Client: The target is GvpO, a gas vesicle synthesis protein from Coriobacteriales. What is the site like?

Consultant: It centres on a strand at the edge of a sheet, beside a helix and several loops. All structures and outcomes here are predictions, untested by experiment.

Client: The target sequence is: MDISSAQAAAKRAVEILVELIPEAKYAALEGIELSEDGTSWRVVVGYVLGSDLPTTALAGLSASPRSLRTYKTLTLDGATLELKKMEPYHEPS

The starting minibinder, of 81 residues, is: MPARRLVLRFRAPGGTYAADVPRDKVEPFVRDLARRLRRARPGSDDAATLVTVLEIMTLFRVPERVSRRVRRALAEHAAAN

The two are predicted to dock like this:
């Protein structure tokens, strides 16, 4: 059953992001999709840079355009969950 | 500019599970998941899918009251099963 693979991919993506960007605070899942061919996970993770934290953390509970949350898309291998790519998040048009 | 939707798409025993939830609809979404889990047959594919979706929801950044509802639903299911 592949449903536990989605949870594992989401957890792994957040772990990888925090490892690669140790300043990231409040890292959290924003989306998870299996690719059309089933070979990779596209996981969107949002976070706030720690250098901005004191000011924006108090305001960061707002959904305002001034939020300093940054988003990355991590592409993980579907079988091994190894990171294939981390790139800036691209919103669908 | 920031992500305003929670997107899930993966394979589940009953077929592809897909949800694309606006952030302002996350609370009713979770409430519906919890209700469906309480009604699901123990050990069924539906119950397993709902538990996994709720577990994934613990990884999303959501309001505290929504997070508590997720945790309560999972705890209630675990206690009953």
């Amino acid at each position: 059953m592949d449903i536990s693979s989605a949870q594992a991919a989401a957890k792994r993506a957040v772990e990888i992001l925090v490892e690669l960007i140790p300043e990231a605070k409040y890292a959290a899942l924003e989306g998870i999709e299996l690719s059309e061919d089933g070979t990779s996970w596209r996981v969107v993770v949002g976070y706030v840079l720690g250098s901005d934290l004191p000011t924006t953390a108090l305001a960061g509970l707002s959904a305002s355009p001034r939020s300093l949350r940054t988003y990355k898309t991590l592409t993980l291998d579907g079988a091994t969950l190894e990171l294939k790519k981390m790139e800036p998040y691209h919103e669908p048009s | 500019m920031p992500a305003r939707r929670l997107v899930l798409r993966f394979r589940a025993p009953g077929g592809t599970y897909a949800a694309d939830v606006p952030r302002d609809k996350v609370e009713p979404f979770v409430r519906d998941l919890a209700r469906r889990l309480r009604r699901a047959r123990p050990g069924s594919d539906d119950a397993a899918t709902l538990v996994t979706v709720l577990e994934i929801m613990t990884l999303f950044r959501v309001p505290e009251r929504v997070s508590r509802r997720v945790r309560r639903a999972l705890a209630e299911h675990a206690a009953a099963n």

Binder R11, in the first strand, rests against target L34. What does R11E do?

Consultant: Predicted binding is unchanged, so the start remains the incumbent, the best design so far. The glutamate meets target M1 instead, and the sign of the charge seems unimportant here.

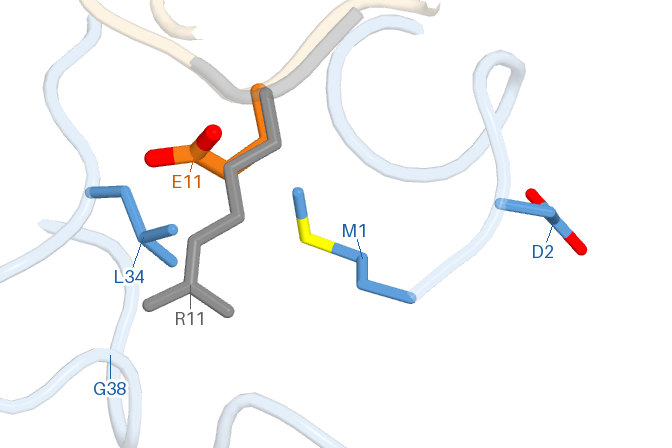
R11E, with the old side chain gray, the new one orange, and target residues including M1 and L34 blue. Here and below, any dashes link polar atoms that lie close in one sampled model; the text goes by what most predictions agree on, which may be fewer bonds.

Client: Binder L59, in the second helix, contacts target A10, K11 and L29, with a backbone hydrogen bond to L29. What about L59G?

Consultant: It underperforms in silico, and no reliable binding mode emerges. Glycine probably strips away hydrophobic contact and may loosen the helix.

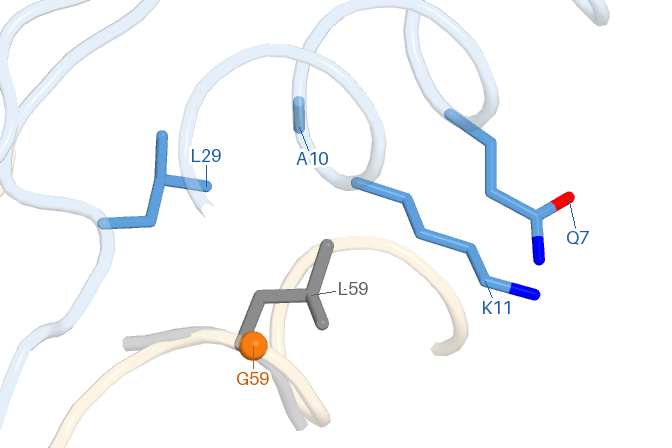
L59G beside target Q7, A10, K11 and L29.

Client: And V7D? Binder V7 pairs its backbone with target I32 and touches E33.

Consultant: Predicted binding is reduced, and the binder's placement becomes uncertain. Aspartate suits strands poorly and may be repelled by target E33.

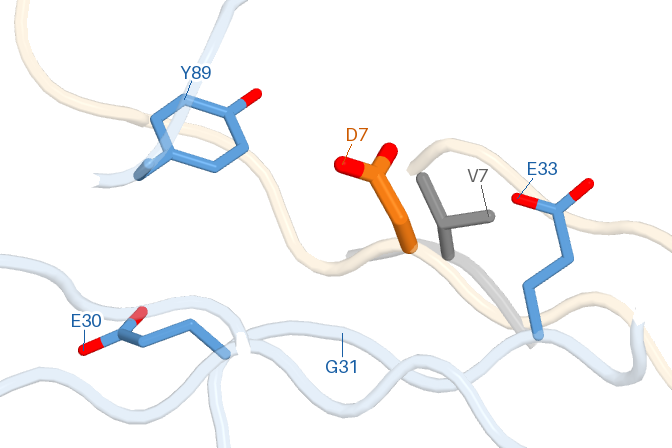
V7D near target E30, G31, E33 and Y89.

Client: Binder F10, on the same strand, lies against target A6 and W41. How does F10Y fare?

Consultant: This candidate underperforms in silico, with no dependable pose. The added hydroxyl probably fits badly in a hydrophobic spot.

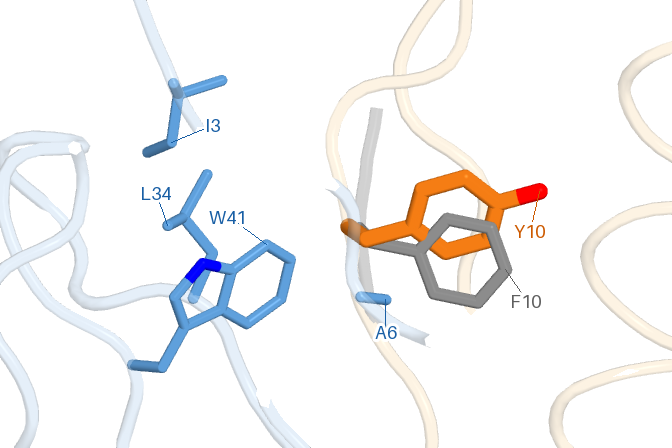
F10Y with target I3, A6, L34 and W41.

Client: What about L8V, at a binder strand position that only grazes target I32?

Consultant: Predicted binding holds level, and the change is not kept. Valine grazes I32 too, so a smaller aliphatic side chain appears tolerable.

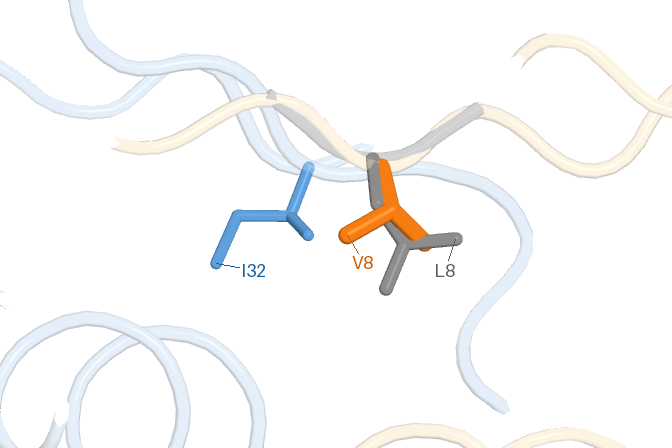
L8V next to target I32.

Client: Binder loop residue R61 leans on target R69, bringing two positive charges together. What happens with R61M?

Consultant: It ties with the incumbent in silico, so arginine stays. Methionine keeps the contact without the charge, suggesting the repulsion costs little.

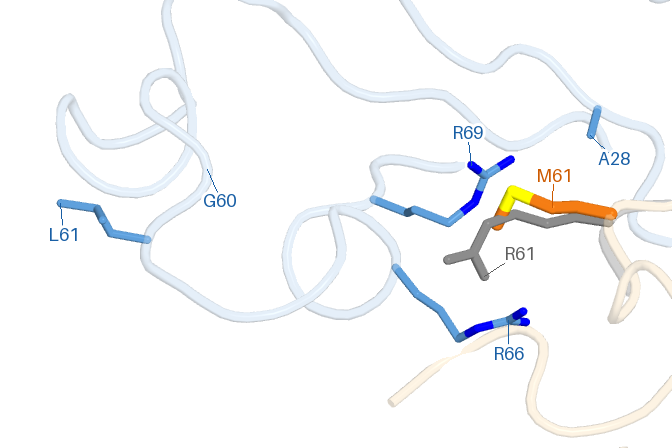
R61M near target A28, R66 and R69.

Client: And R23K, where the binder's loop arginine forms a salt bridge with target E30?

Consultant: Predicted binding is unchanged, and so is the incumbent. Lysine preserves the bridge, so either cation seems adequate. Binder A12 and P13 also reach target I3, without evident benefit.

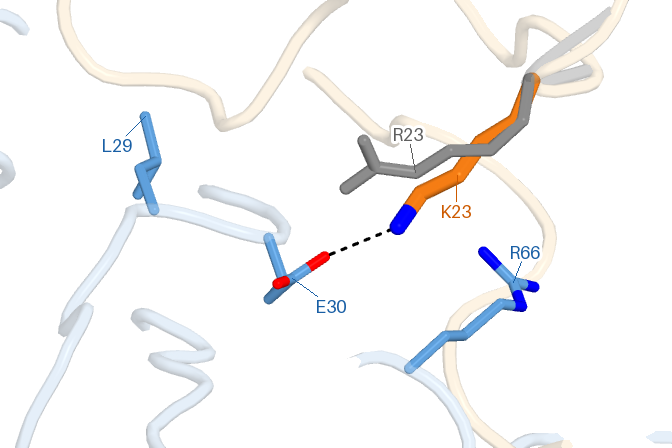
R23K with target L29, E30 and R66.

Client: Binder A12 sits in a loop with no consistent target contact. What does A12S do?

Consultant: The candidate performs about the same in silico and is set aside. Serine touches target I3, apparently adding little.

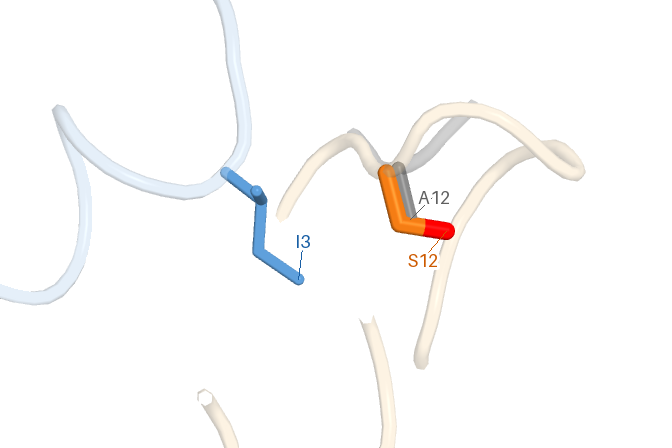
A12S beside target I3.

Client: What about V7F, replacing the binder valine that pairs with target I32 and touches E33?

Consultant: It outperforms the start by a wide margin in silico and becomes the incumbent. Phenylalanine keeps the backbone bond and spreads across target G31, I32, E33 and V44. Because G31 has no side chain, it probably leaves room on the sheet for a ring, covering surface that valine and aspartate cannot.

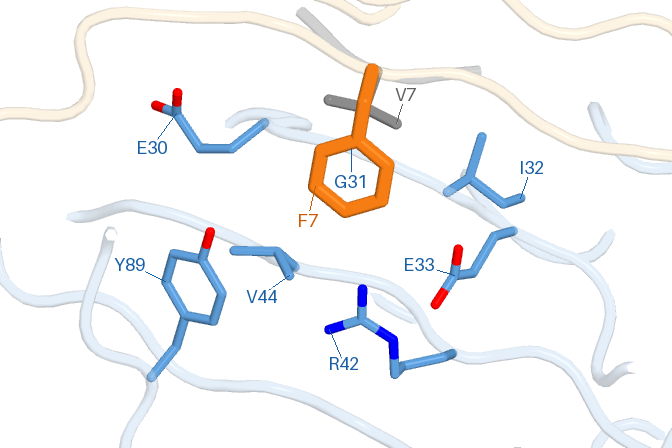
V7F with target G31, I32, E33 and V44.

Client: With V7F in place, how does F60Y fare? Binder F60, in a loop, covers target L29, E30 and G31.

Consultant: Predicted binding is reduced. Tyrosine touches the same residues, so the contacts offer no explanation; partly burying its hydroxyl may be costly.

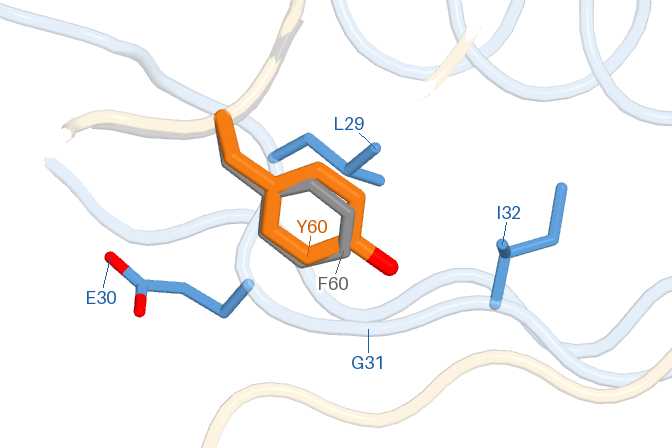
F60Y against target L29, E30, G31 and I32.

Client: Binder R9 pairs its backbone with target I32 and L34. It also rests on E33, forms a salt bridge there, and makes a further hydrogen bond to the L34 backbone. What about R9L?

Consultant: It underperforms the incumbent in silico. Leucine retains the strand pairing and E33 contact, so losing arginine's polar interactions is the likely cause.

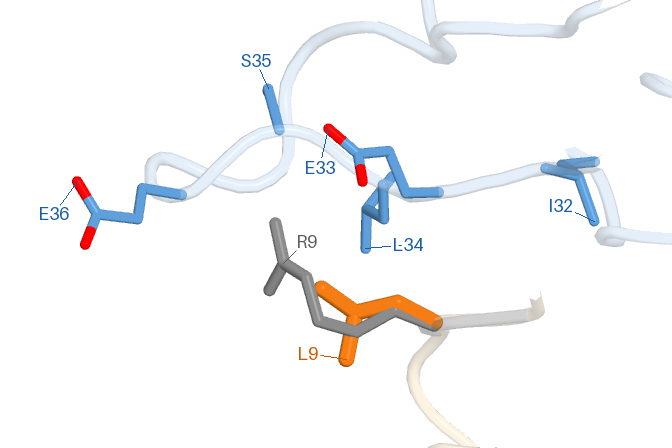
R9L along target I32, E33, L34 and E36.

Client: The binder's own M1 has no stable contact with the target. What does M1S do?

Consultant: Predicted binding is improved, making M1S/V7F the incumbent. Serine brushes target E91, binder P2 gains contact with target E30, and binder R61 nears the like-charged target R66. A smaller residue may let the terminus settle against the target.

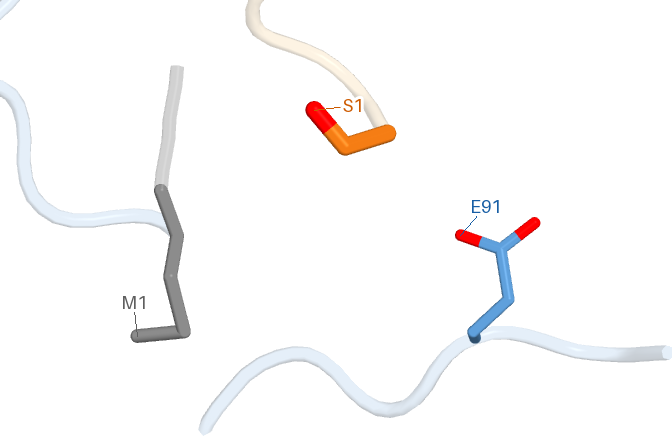
M1S near target E91, with the old binder laid onto the new pose.

Client: In this incumbent, binder L8 rests against target I32. And L8I?

Consultant: It outperforms in silico and is carried forward. Isoleucine only skims I32, while binder R61 no longer sits near target R66. The direct contact does not explain the gain; isoleucine may combine a preference for strands with bulk that valine lacks, though L8V belongs to a different background.

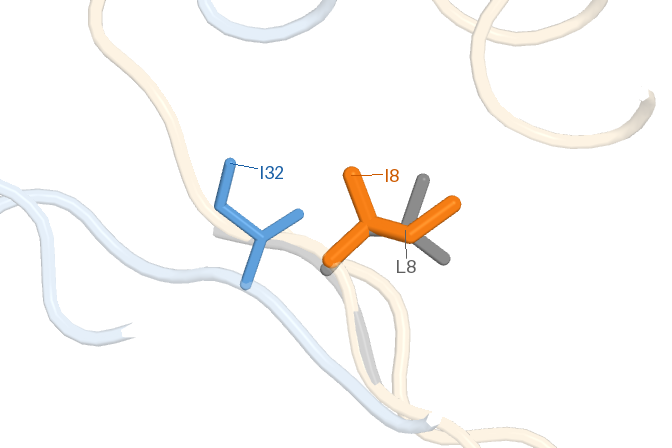
L8I beside target I32.

Client: Binder P2, in the terminal loop, nestles among target E30, Y71 and Y89. How does P2Y do?

Consultant: Predicted binding is sharply reduced. Tyrosine lies against target R66 and R69 instead. Binder A3 meets target Y71, and the backbone hydrogen bond to target E91 passes from binder S1 to R4. Compact, rigid proline probably holds this segment in a more favorable arrangement.

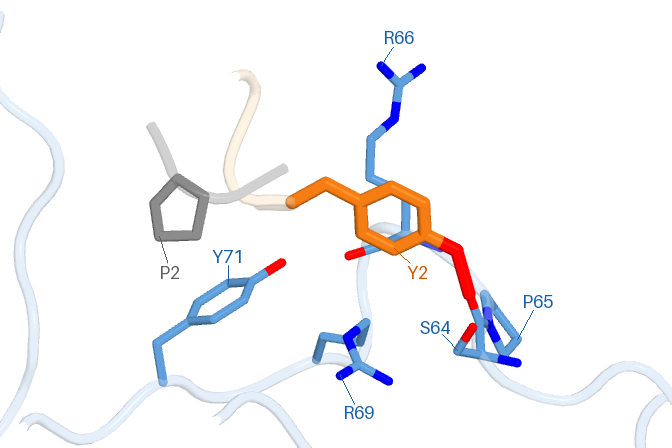
P2Y near target R66, R69 and Y71, with the old binder laid onto the new pose.

Client: What about I8F, where the binder's isoleucine just skims target I32?

Consultant: It underperforms badly in silico. Contact with I32 remains marginal and cannot account for that. Since leucine, valine and isoleucine are all accommodated, the ring may crowd the binder's own fold.

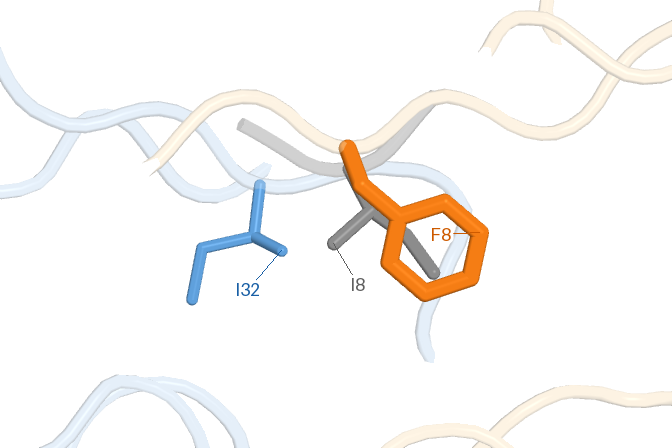
I8F next to target I32.

Client: Binder loop residue A3 lightly touches target Y71. What happens with A3R?

Consultant: Predicted binding is reduced. Arginine makes fuller contact with Y71, but binder S1 loses its hydrogen bond to target E91, and binder P2 leaves target E30 and Y89. The long side chain seems to displace its neighbours.

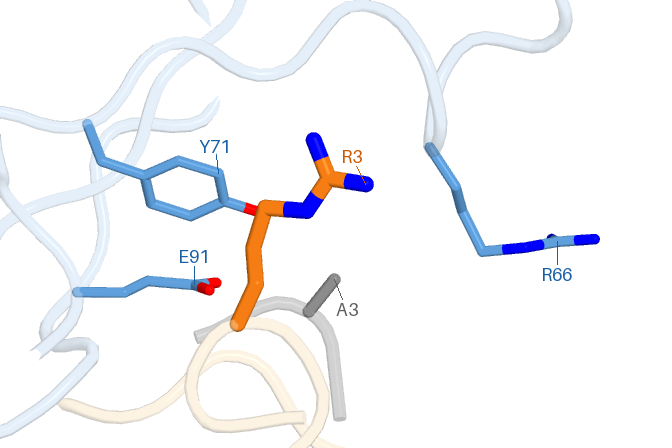
A3R with target R66, Y71 and E91.

Client: Which design is best overall?

Consultant: M1S/V7F/L8I, which far outperforms the start in silico and has a confidently modelled interface. Its sequence is: SPARRLFIRFRAPGGTYAADVPRDKVEPFVRDLARRLRRARPGSDDAATLVTVLEIMTLFRVPERVSRRVRRALAEHAAAN

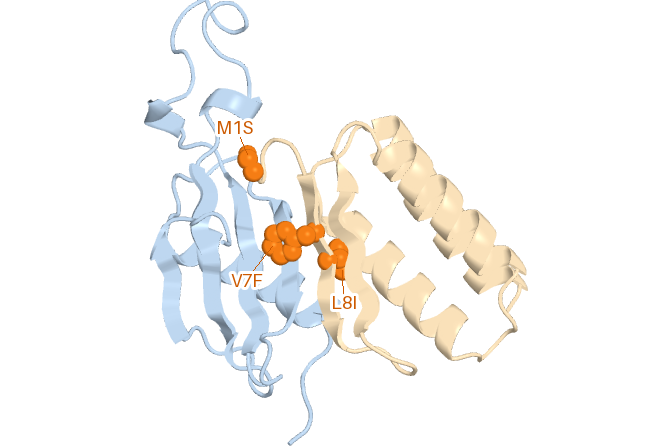
The whole final complex, with the target pale blue, the binder pale orange, and side chains that differ from the start as orange spheres.

Client: So what does this target want from a binder?

Consultant: The predictions favor a strand that pairs with target I32 and L34 through binder positions 7 and 9. Position 7 does best with phenylalanine over target G31 and V44, and position 9 prefers arginine to leucine. Hydrophobic binder residues F10, I56, L59 and F60 cover the target's helix and adjoining strands, while arginine or lysine at binder position 23 pairs with target E30.

They also favor isoleucine at binder position 8 and a compact terminus of S1, P2 and A3. Binder positions 11, 12 and 61 tolerate the alternatives tried. For predicted binding, avoid aspartate at 7, glycine at 59, tyrosine at 10 or 60, phenylalanine at 8, and bulky replacements at 2 or 3.